Client: The target is a bacterial protein N-terminal glutamine amidohydrolase: MNTTLLKKCRYWPFYCEENVWSLCQAACGQPVDARAVVVTGQDGPVAFLRQRALPAEECILTWDYHVFLLFREPHRSWKVFDPDTILPQPCSADVYALGSFPDLDPTASGYRPRFRCVEASLYVKTFCSDRRHMRDASGQYFQTPPPWPTVGHGHNLDRLIDMSDPFVGEILDDKEFRLQFGENTP

My starting design is a 68-residue minibinder: MTKIEKLIEKIKEYAKENGIDVPESMLIMVEQILKKFSGNFSVAFADGIKLSVDDGEVKVSITKKKKK

Computed backbone of the complex, before any changes:
């Protein structure tokens, strides 16, 4: 994987699903196995560490959802590229998981991550958003939208976020994600 | 009172004063994370308001963290 190409992909804060759409397009042109990964909490929002804040500093935050790129070069371990992490990039899937998702006991397990892993070319073909989730009832954006056109026609982000909807990709909990993409993956 | 207990109380006070809903499960989650870290910390609320601890002082900053 030419990581310089990933770092040059267009970026807009708060629009991670579109950022990863661009990353998936770049990955499809490379000899890699790649996924768009949508992450939510097991019961609502997901707890995150080491996500970009202004200024860049350590914080505990929750996302309703987040999206990152997961990829593997031939005969290499799985790596993550997340434009919003302050972790070194790219990093191994294990480093990303341990650095991003706090270890929570059962009293807070609803904040542990749950993942939808979509093959990159399928994500590029399938994802669409008209950004309705970023507008209030009056039509005002919660966050300044990207200066470029929306991806595709319509809006299917809600299905990607709903981990009970089979839709596309593979749904994994945090243990299954680590087992499948961790350092000892054949 | 520990630094973590002081921070949790400040979060509760701030939330009450500003009408922010902070579920008990969220406070439990925050406490577990803070026990594992020894440095400066911040906690972000759903509306993008963030509290941080720096040498025992709670600081407030605003970052818009509305839906993506």
């Amino acid at each position: 994987m030419n990581t310089t190409l990933l770092k040059k992909c267009r970026y807009w804060p708060f629009y991670c699903e579109e950022n990863v759409w661009s990353l998936c397009q770049a990955a499809c042109g490379q000899p890699v196995d790649a996924r768009a990964v949508v992450v939510t909490g097991q019961d609502g929002p997901v707890a995150f560490l080491r996500q970009r804040a202004l200024p860049a500093e350590e914080c505990i935050l929750t996302w309703d959802y987040h999206v990152f790129l997961l990829f593997r070069e031939p005969h290499r371990s799985w790596k993550v590229f997340d434009p919003d992490t302050i972790l070194p990039q790219p990093c191994s899937a294990d480093v990303y998981a341990l650095g991003s998702f706090p270890d929570l006991d059962p009293t807070a397990s609803g904040y542990r991550p749950r993942f939808r892993c979509v093959e990159a070319s399928l994500y590029v073909k399938t994802f669409c958003s008209d950004r309705r989730h970023m507008r209030d009832a009056s039509g005002q954006y919660f966050q300044t939208p990207p200066p470029w056109p929306t991806v595709g026609h319509g809006h299917n982000l809600d299905r990607l976020i709903d981990m009970s909807d089979p839709f596309v990709g593979e749904i994994l909990d945090d243990k299954e994600f680590r087992l499948q993409f961790g350092e000892n993956t054949p | 009172m520990t630094k973590i207990e002081k921070l949790i109380e400040k979060i509760k006070e701030y939330a009450k004063e500003n009408g922010i809903d902070v579920p008990e499960s969220m406070l439990i989650m925050v406490e577990q994370i803070l026990k594992k870290f020894s440095g400066n910390f911040s906690v972000a609320f759903a509306d993008g308001i963030k509290l941080s601890v720096d040498d025992g002082e709670v600081k407030v900053s605003i970052t818009k963290k509305k839906k993506k």

Where do they meet?

Consultant: The binder's second helix lies against target Ile60, Leu104 and Tyr111, its first strand pairs with the target strand carrying Ile60, and its tail reaches target Phe14 and Trp63. All structures and binding changes here are computational predictions, not measurements. Each trial modifies the best design so far, the reference.

Client: After changing binder Gln32 to Asn and Phe41 to Gly, does it bind more or less avidly?

Consultant: More avidly, the model suggests, so this becomes the reference. The shorter Asn32 keeps a hydrogen bond to target Asp105, loses one to Thr107, and settles against Leu104 and Ala108. Phe41 had no steady contact to lose. The whole pose shifts, so neither change can take sole credit.

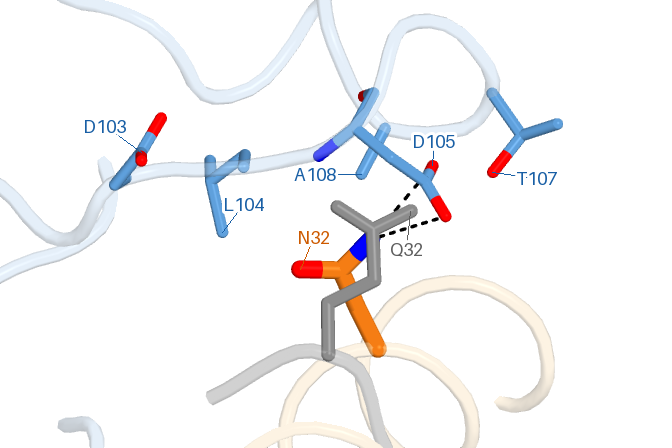
Binder Gln32 to Asn near target Leu104, Asp105 and Thr107, with the old side chain gray, the new orange and target residues blue. In every panel, a dashed line is a polar contact in that particular model; the text counts only contacts that most of the models share.

Client: Is binding worse or better with Met29 to Leu?

Consultant: Predicted better, and Leu29 stays. It keeps methionine's contacts with target Leu104 and Tyr111 and trades Ile60 for Ala47. A less flexible hydrophobic side chain may fit this greasy patch more economically.

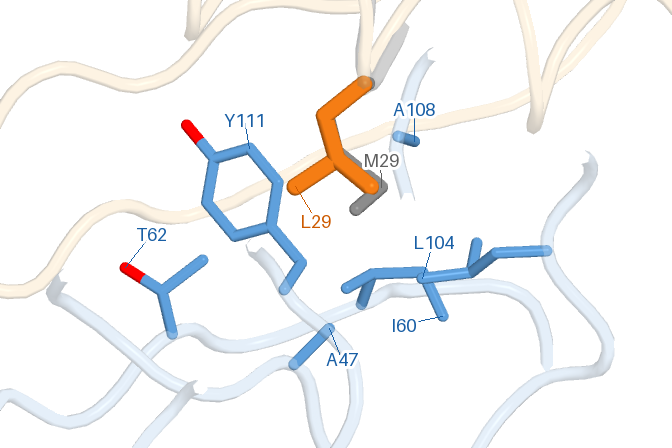
Binder Met29 to Leu among target Ala47, Ile60, Leu104 and Tyr111.

Client: How's binding affected by Leu29 to Ile with Lys66 to Asn?

Consultant: Negatively, in the prediction, so both are dropped. Ile29 touches target Ile60 instead of Ala47, while Asn66 meets target Phe14 as lysine did. Branching next to the backbone may suit position 29 less well, but either change could be responsible.

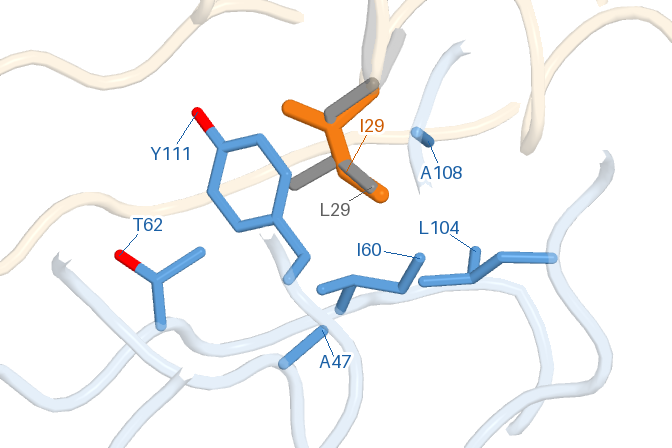
Binder Leu29 to Ile among target Ala47, Ile60, Leu104 and Tyr111.

Client: After Ala44 to Ile and Lys68 to Gln, is binding more or less avid?

Consultant: More avid, by the model, and both join the reference. Ile44 preserves the backbone pairing with target Ile60 and Thr62 and adds packing on Leu61. Gln68 retains lysine's contacts, including a hydrogen bond to target His66, and gains Trp63 packing and hydrogen bonds to the Asp64 and Tyr65 backbone. Either could be helping.

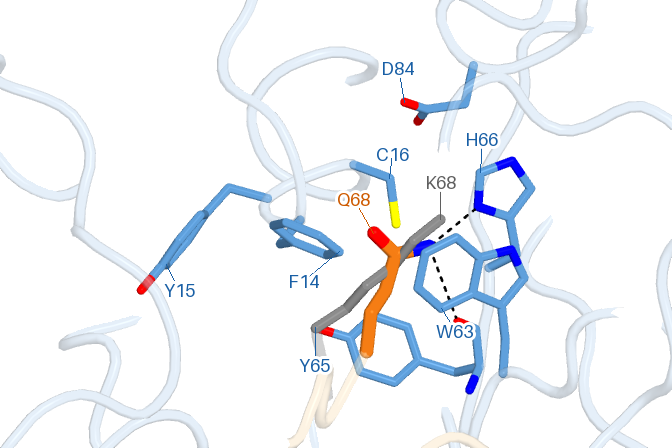
Binder Lys68 to Gln beside target Phe14, Cys16, Trp63, Tyr65 and His66.

Client: Is binding worse or better with Ile44 to Met?

Consultant: Neither; it's predicted to be about the same, so Ile44 remains. Methionine keeps the pairing and the contact with target Leu61, and also reaches Leu54, to no apparent benefit.

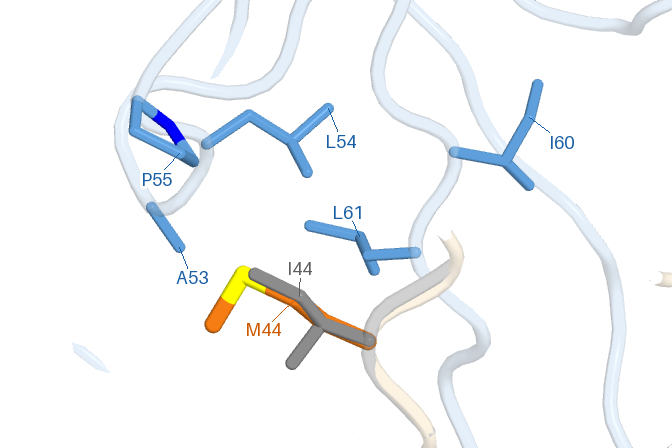
Binder Ile44 to Met near target Leu54, Ile60 and Leu61.

Client: How's binding affected by Leu29 to Val?

Consultant: Very negatively, the model says. Valine touches target Tyr111 and Ile60 but loses Leu104. It is probably too short to span the patch, so leucine stays.

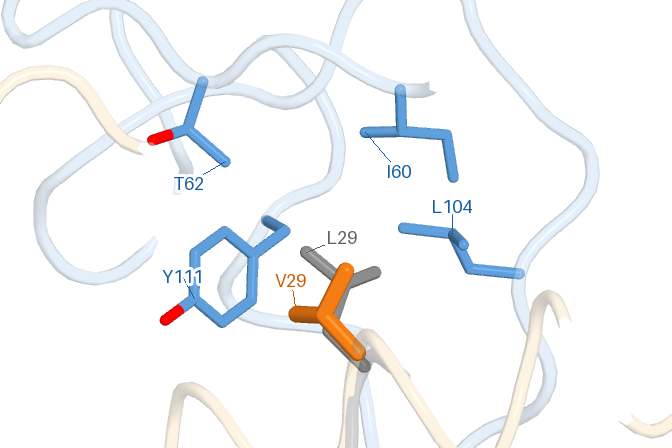
Binder Leu29 to Val near target Ile60, Leu104 and Tyr111.

Client: After Leu29 to Val together with Lys65 to Ala, does it bind more or less avidly?

Consultant: Far less avidly, as modelled, and neither is kept. Val29 holds only target Tyr111. Ala65 keeps its backbone hydrogen bond to target Gln143 but loses lysine's packing on Phe142. Valine alone was already costly, so alanine's effect is unclear.

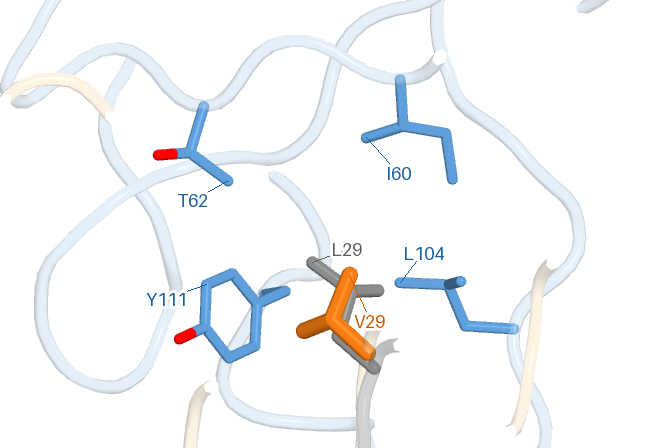
Binder Leu29 to Val beside target Ile60, Thr62, Leu104 and Tyr111.

Client: Is binding worse or better with Phe45 to Gln and Lys67 to Ile?

Consultant: Predicted far worse, so the reference stands. Phe45 rested on target Thr62, which glutamine only grazes. Ile67 gives up the salt bridge to target Asp64 and packing on Met134 and Phe142, moving to Phe14, Leu61 and Trp63. Neighbouring tail contacts go too. This trial can't apportion the damage.

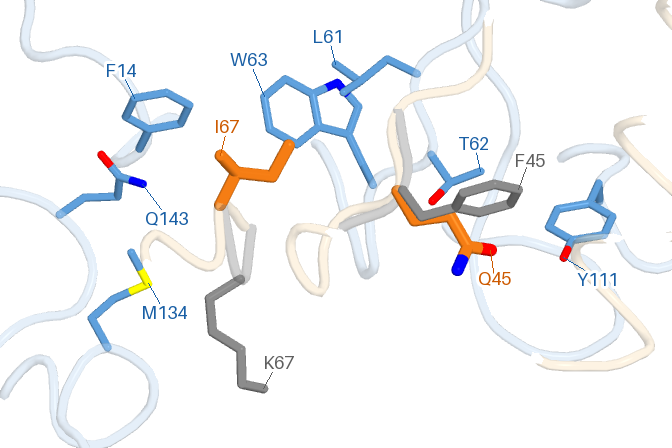
Binder Phe45 to Gln and Lys67 to Ile, with target Phe14, Leu61, Thr62, Trp63 and Tyr111.

Client: How's binding affected by Ser42 to Asp and Lys67 to Arg?

Consultant: It isn't, really, in the prediction, so neither is adopted. Asp42 keeps the backbone pairing with target Ile60 and touches Cys59. Arg67, still positive, preserves the salt bridge to target Asp64, losing Phe142 but hydrogen-bonding to the His133 backbone.

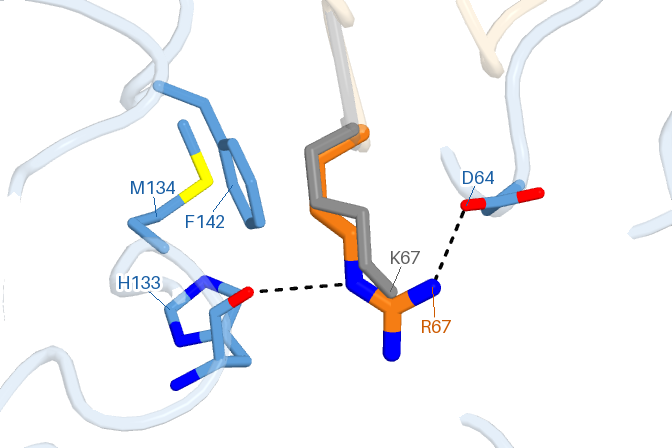
Binder Lys67 to Arg near target Asp64, His133, Met134 and Phe142.

Client: After Ile28 to Phe and Ile33 to Leu, is binding more or less avid?

Consultant: More avid, the model indicates, making this the reference. Phe28 stays on target Thr107 but leaves Ala108, and Leu33 meets Ile60 as isoleucine did, which explains little. The benefit may be indirect: binder Leu29 gains target Ile60, and binder Phe45 gains target Tyr111.

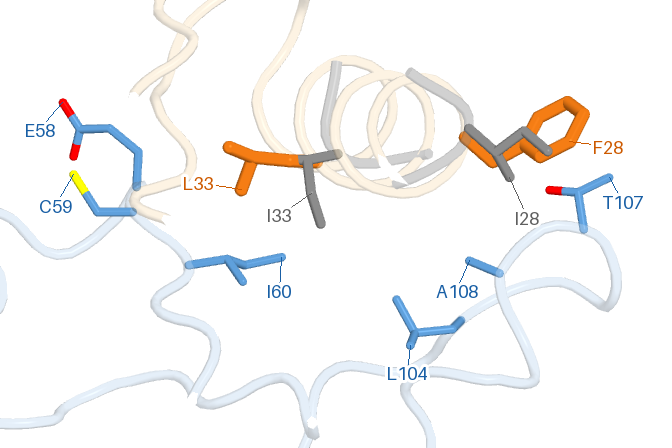
Binder Ile28 to Phe and Ile33 to Leu, with target Ile60, Leu104, Thr107 and Ala108.

Client: Is binding worse or better with Leu29 to Asn and Lys65 to Arg?

Consultant: Predicted far worse, with no reliable placement on the target, so both are discarded. Leu29 sat among target Ala47, Ile60, Leu104 and Tyr111, and Lys65 against Phe142. Burying a polar amide in that hydrophobic patch is the likelier problem, though arginine isn't cleared.

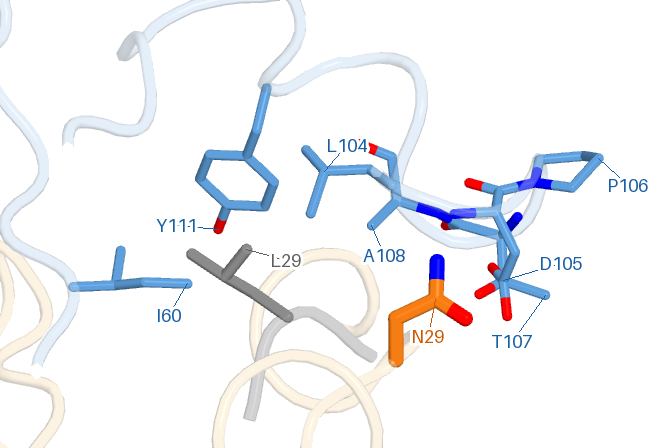
Binder Leu29 to Asn, laid onto the earlier design's pose, near target Ile60, Leu104 and Tyr111.

Client: How's binding affected by Phe45 to Gln on its own?

Consultant: Very negatively, as computed, so Phe45 stays. Glutamine keeps target Thr62 but loses Tyr111. The ring probably supplies hydrophobic packing that an amide can't, and may also support the binder's fold. This change could account for the earlier loss alongside Lys67 to Ile.

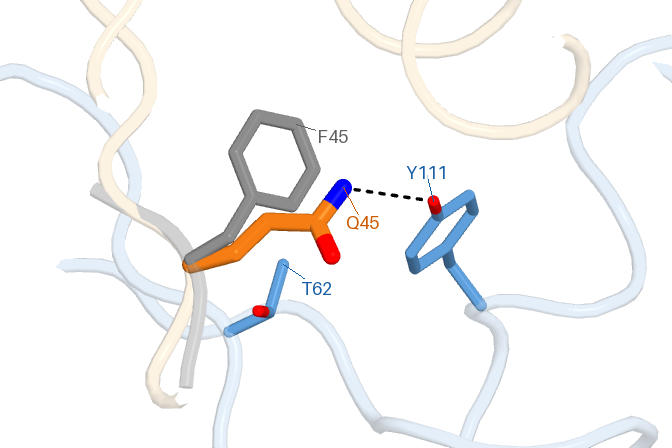
Binder Phe45 to Gln beside target Thr62 and Tyr111.

Client: After Leu29 to Glu and Gln68 to Tyr, does it bind more or less avidly?

Consultant: Far less avidly, the model suggests, and it finds no trustworthy pose. Neither is kept. Glu29 would put a charge in leucine's hydrophobic seat, while Tyr68 might crowd the spot where glutamine hydrogen-bonds to target His66. Their effects can't be separated.

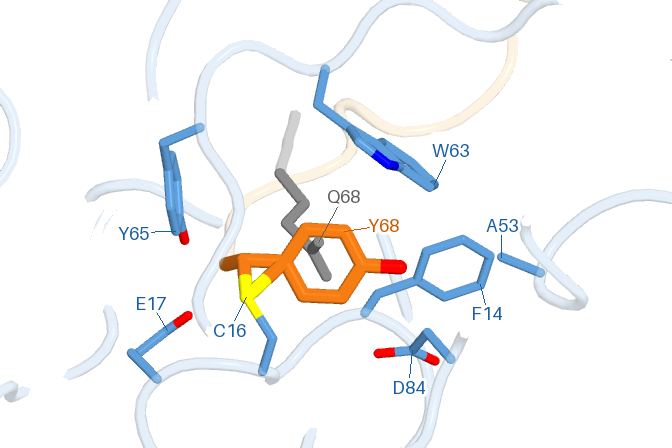
Binder Gln68 to Tyr near target Phe14, Cys16, Trp63 and Tyr65.

Client: Is binding worse or better with Leu29 to Phe?

Consultant: Predicted far worse, so Leu29 remains. The ring keeps all of leucine's partners and adds target Thr62, yet binder Ser42 loses its backbone pairing with target Glu58. Extra bulk may disturb the fit; touching more residues needn't help.

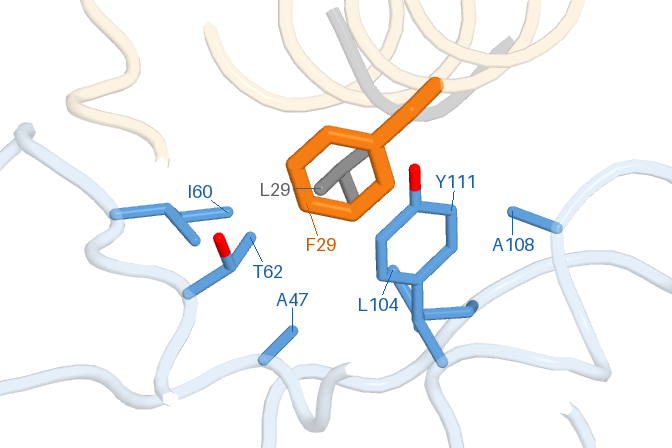
Binder Leu29 to Phe among target Ala47, Ile60, Thr62, Leu104 and Tyr111.

Client: How's binding affected by Leu33 to Tyr?

Consultant: Very negatively, in the prediction, and it is dropped. Tyrosine keeps target Ile60 and adds hydrogen bonds to the Glu58 and Cys59 backbone, but binder Ser42 again loses its pairing with target Glu58. The larger side chain may compete for that strand edge.

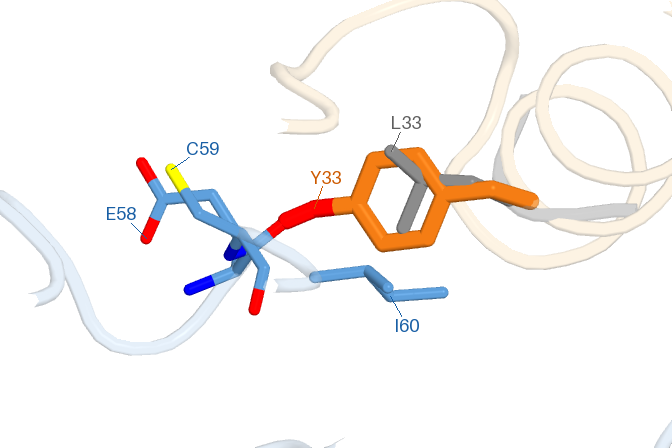
Binder Leu33 to Tyr beside target Glu58, Cys59 and Ile60.

Client: After Asn32 to Gly and Ser42 to Lys, is binding more or less avid?

Consultant: Far less avid, as modelled, so the reference holds. Glycine loses asparagine's packing on target Leu104 and its hydrogen bonds to Asp105, and may loosen the helix. Lys42 touches target Cys59 and still pairs with Ile60, but no longer with Glu58. Both could contribute.

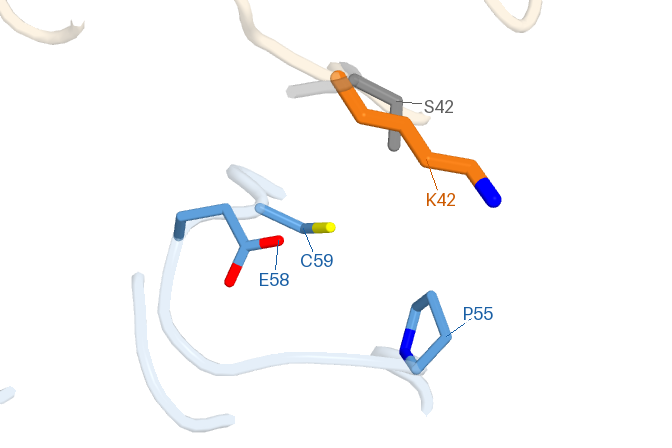
Binder Ser42 to Lys near target Pro55, Glu58 and Cys59.

Client: Which design comes out best overall?

Consultant: The one carrying Phe28, Leu29, Asn32, Leu33, Gly41, Ile44 and Gln68: MTKIEKLIEKIKEYAKENGIDVPESMLFLVENLLKKFSGNGSVIFADGIKLSVDDGEVKVSITKKKKQ

It is predicted to bind far better than the start, with a confidently modelled interface.

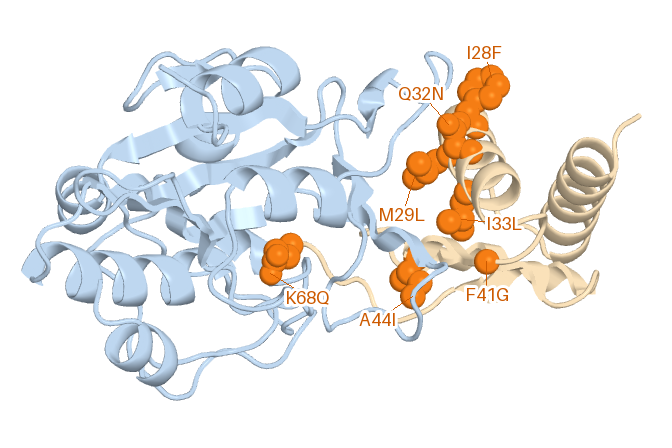
The final complex, with the target pale blue, the binder pale orange and side chains differing from the start as orange spheres.

Client: So what does this target want from a binder?

Consultant: Most clearly, the predictions favor leucine at binder position 29, against target Ala47, Ile60, Leu104 and Tyr111. Methionine does less well, valine and phenylalanine far less, and polar or charged replacements look risky, though they came paired with other changes. They also favor phenylalanine over glutamine at binder 45, and leucine over tyrosine at 33.

The binder's strand should keep its backbone pairing with target Glu58, Ile60 and Thr62, with isoleucine or methionine at binder 44 covering target Leu61. Paired changes give softer support for a short amide at binder 32 facing target Asp105, a positive charge at binder 67 for target Asp64, and glutamine at binder 68 by target His66. Avoid shrinking the central hydrophobic side chains, making them polar, or adding bulk that disturbs the strand pairing.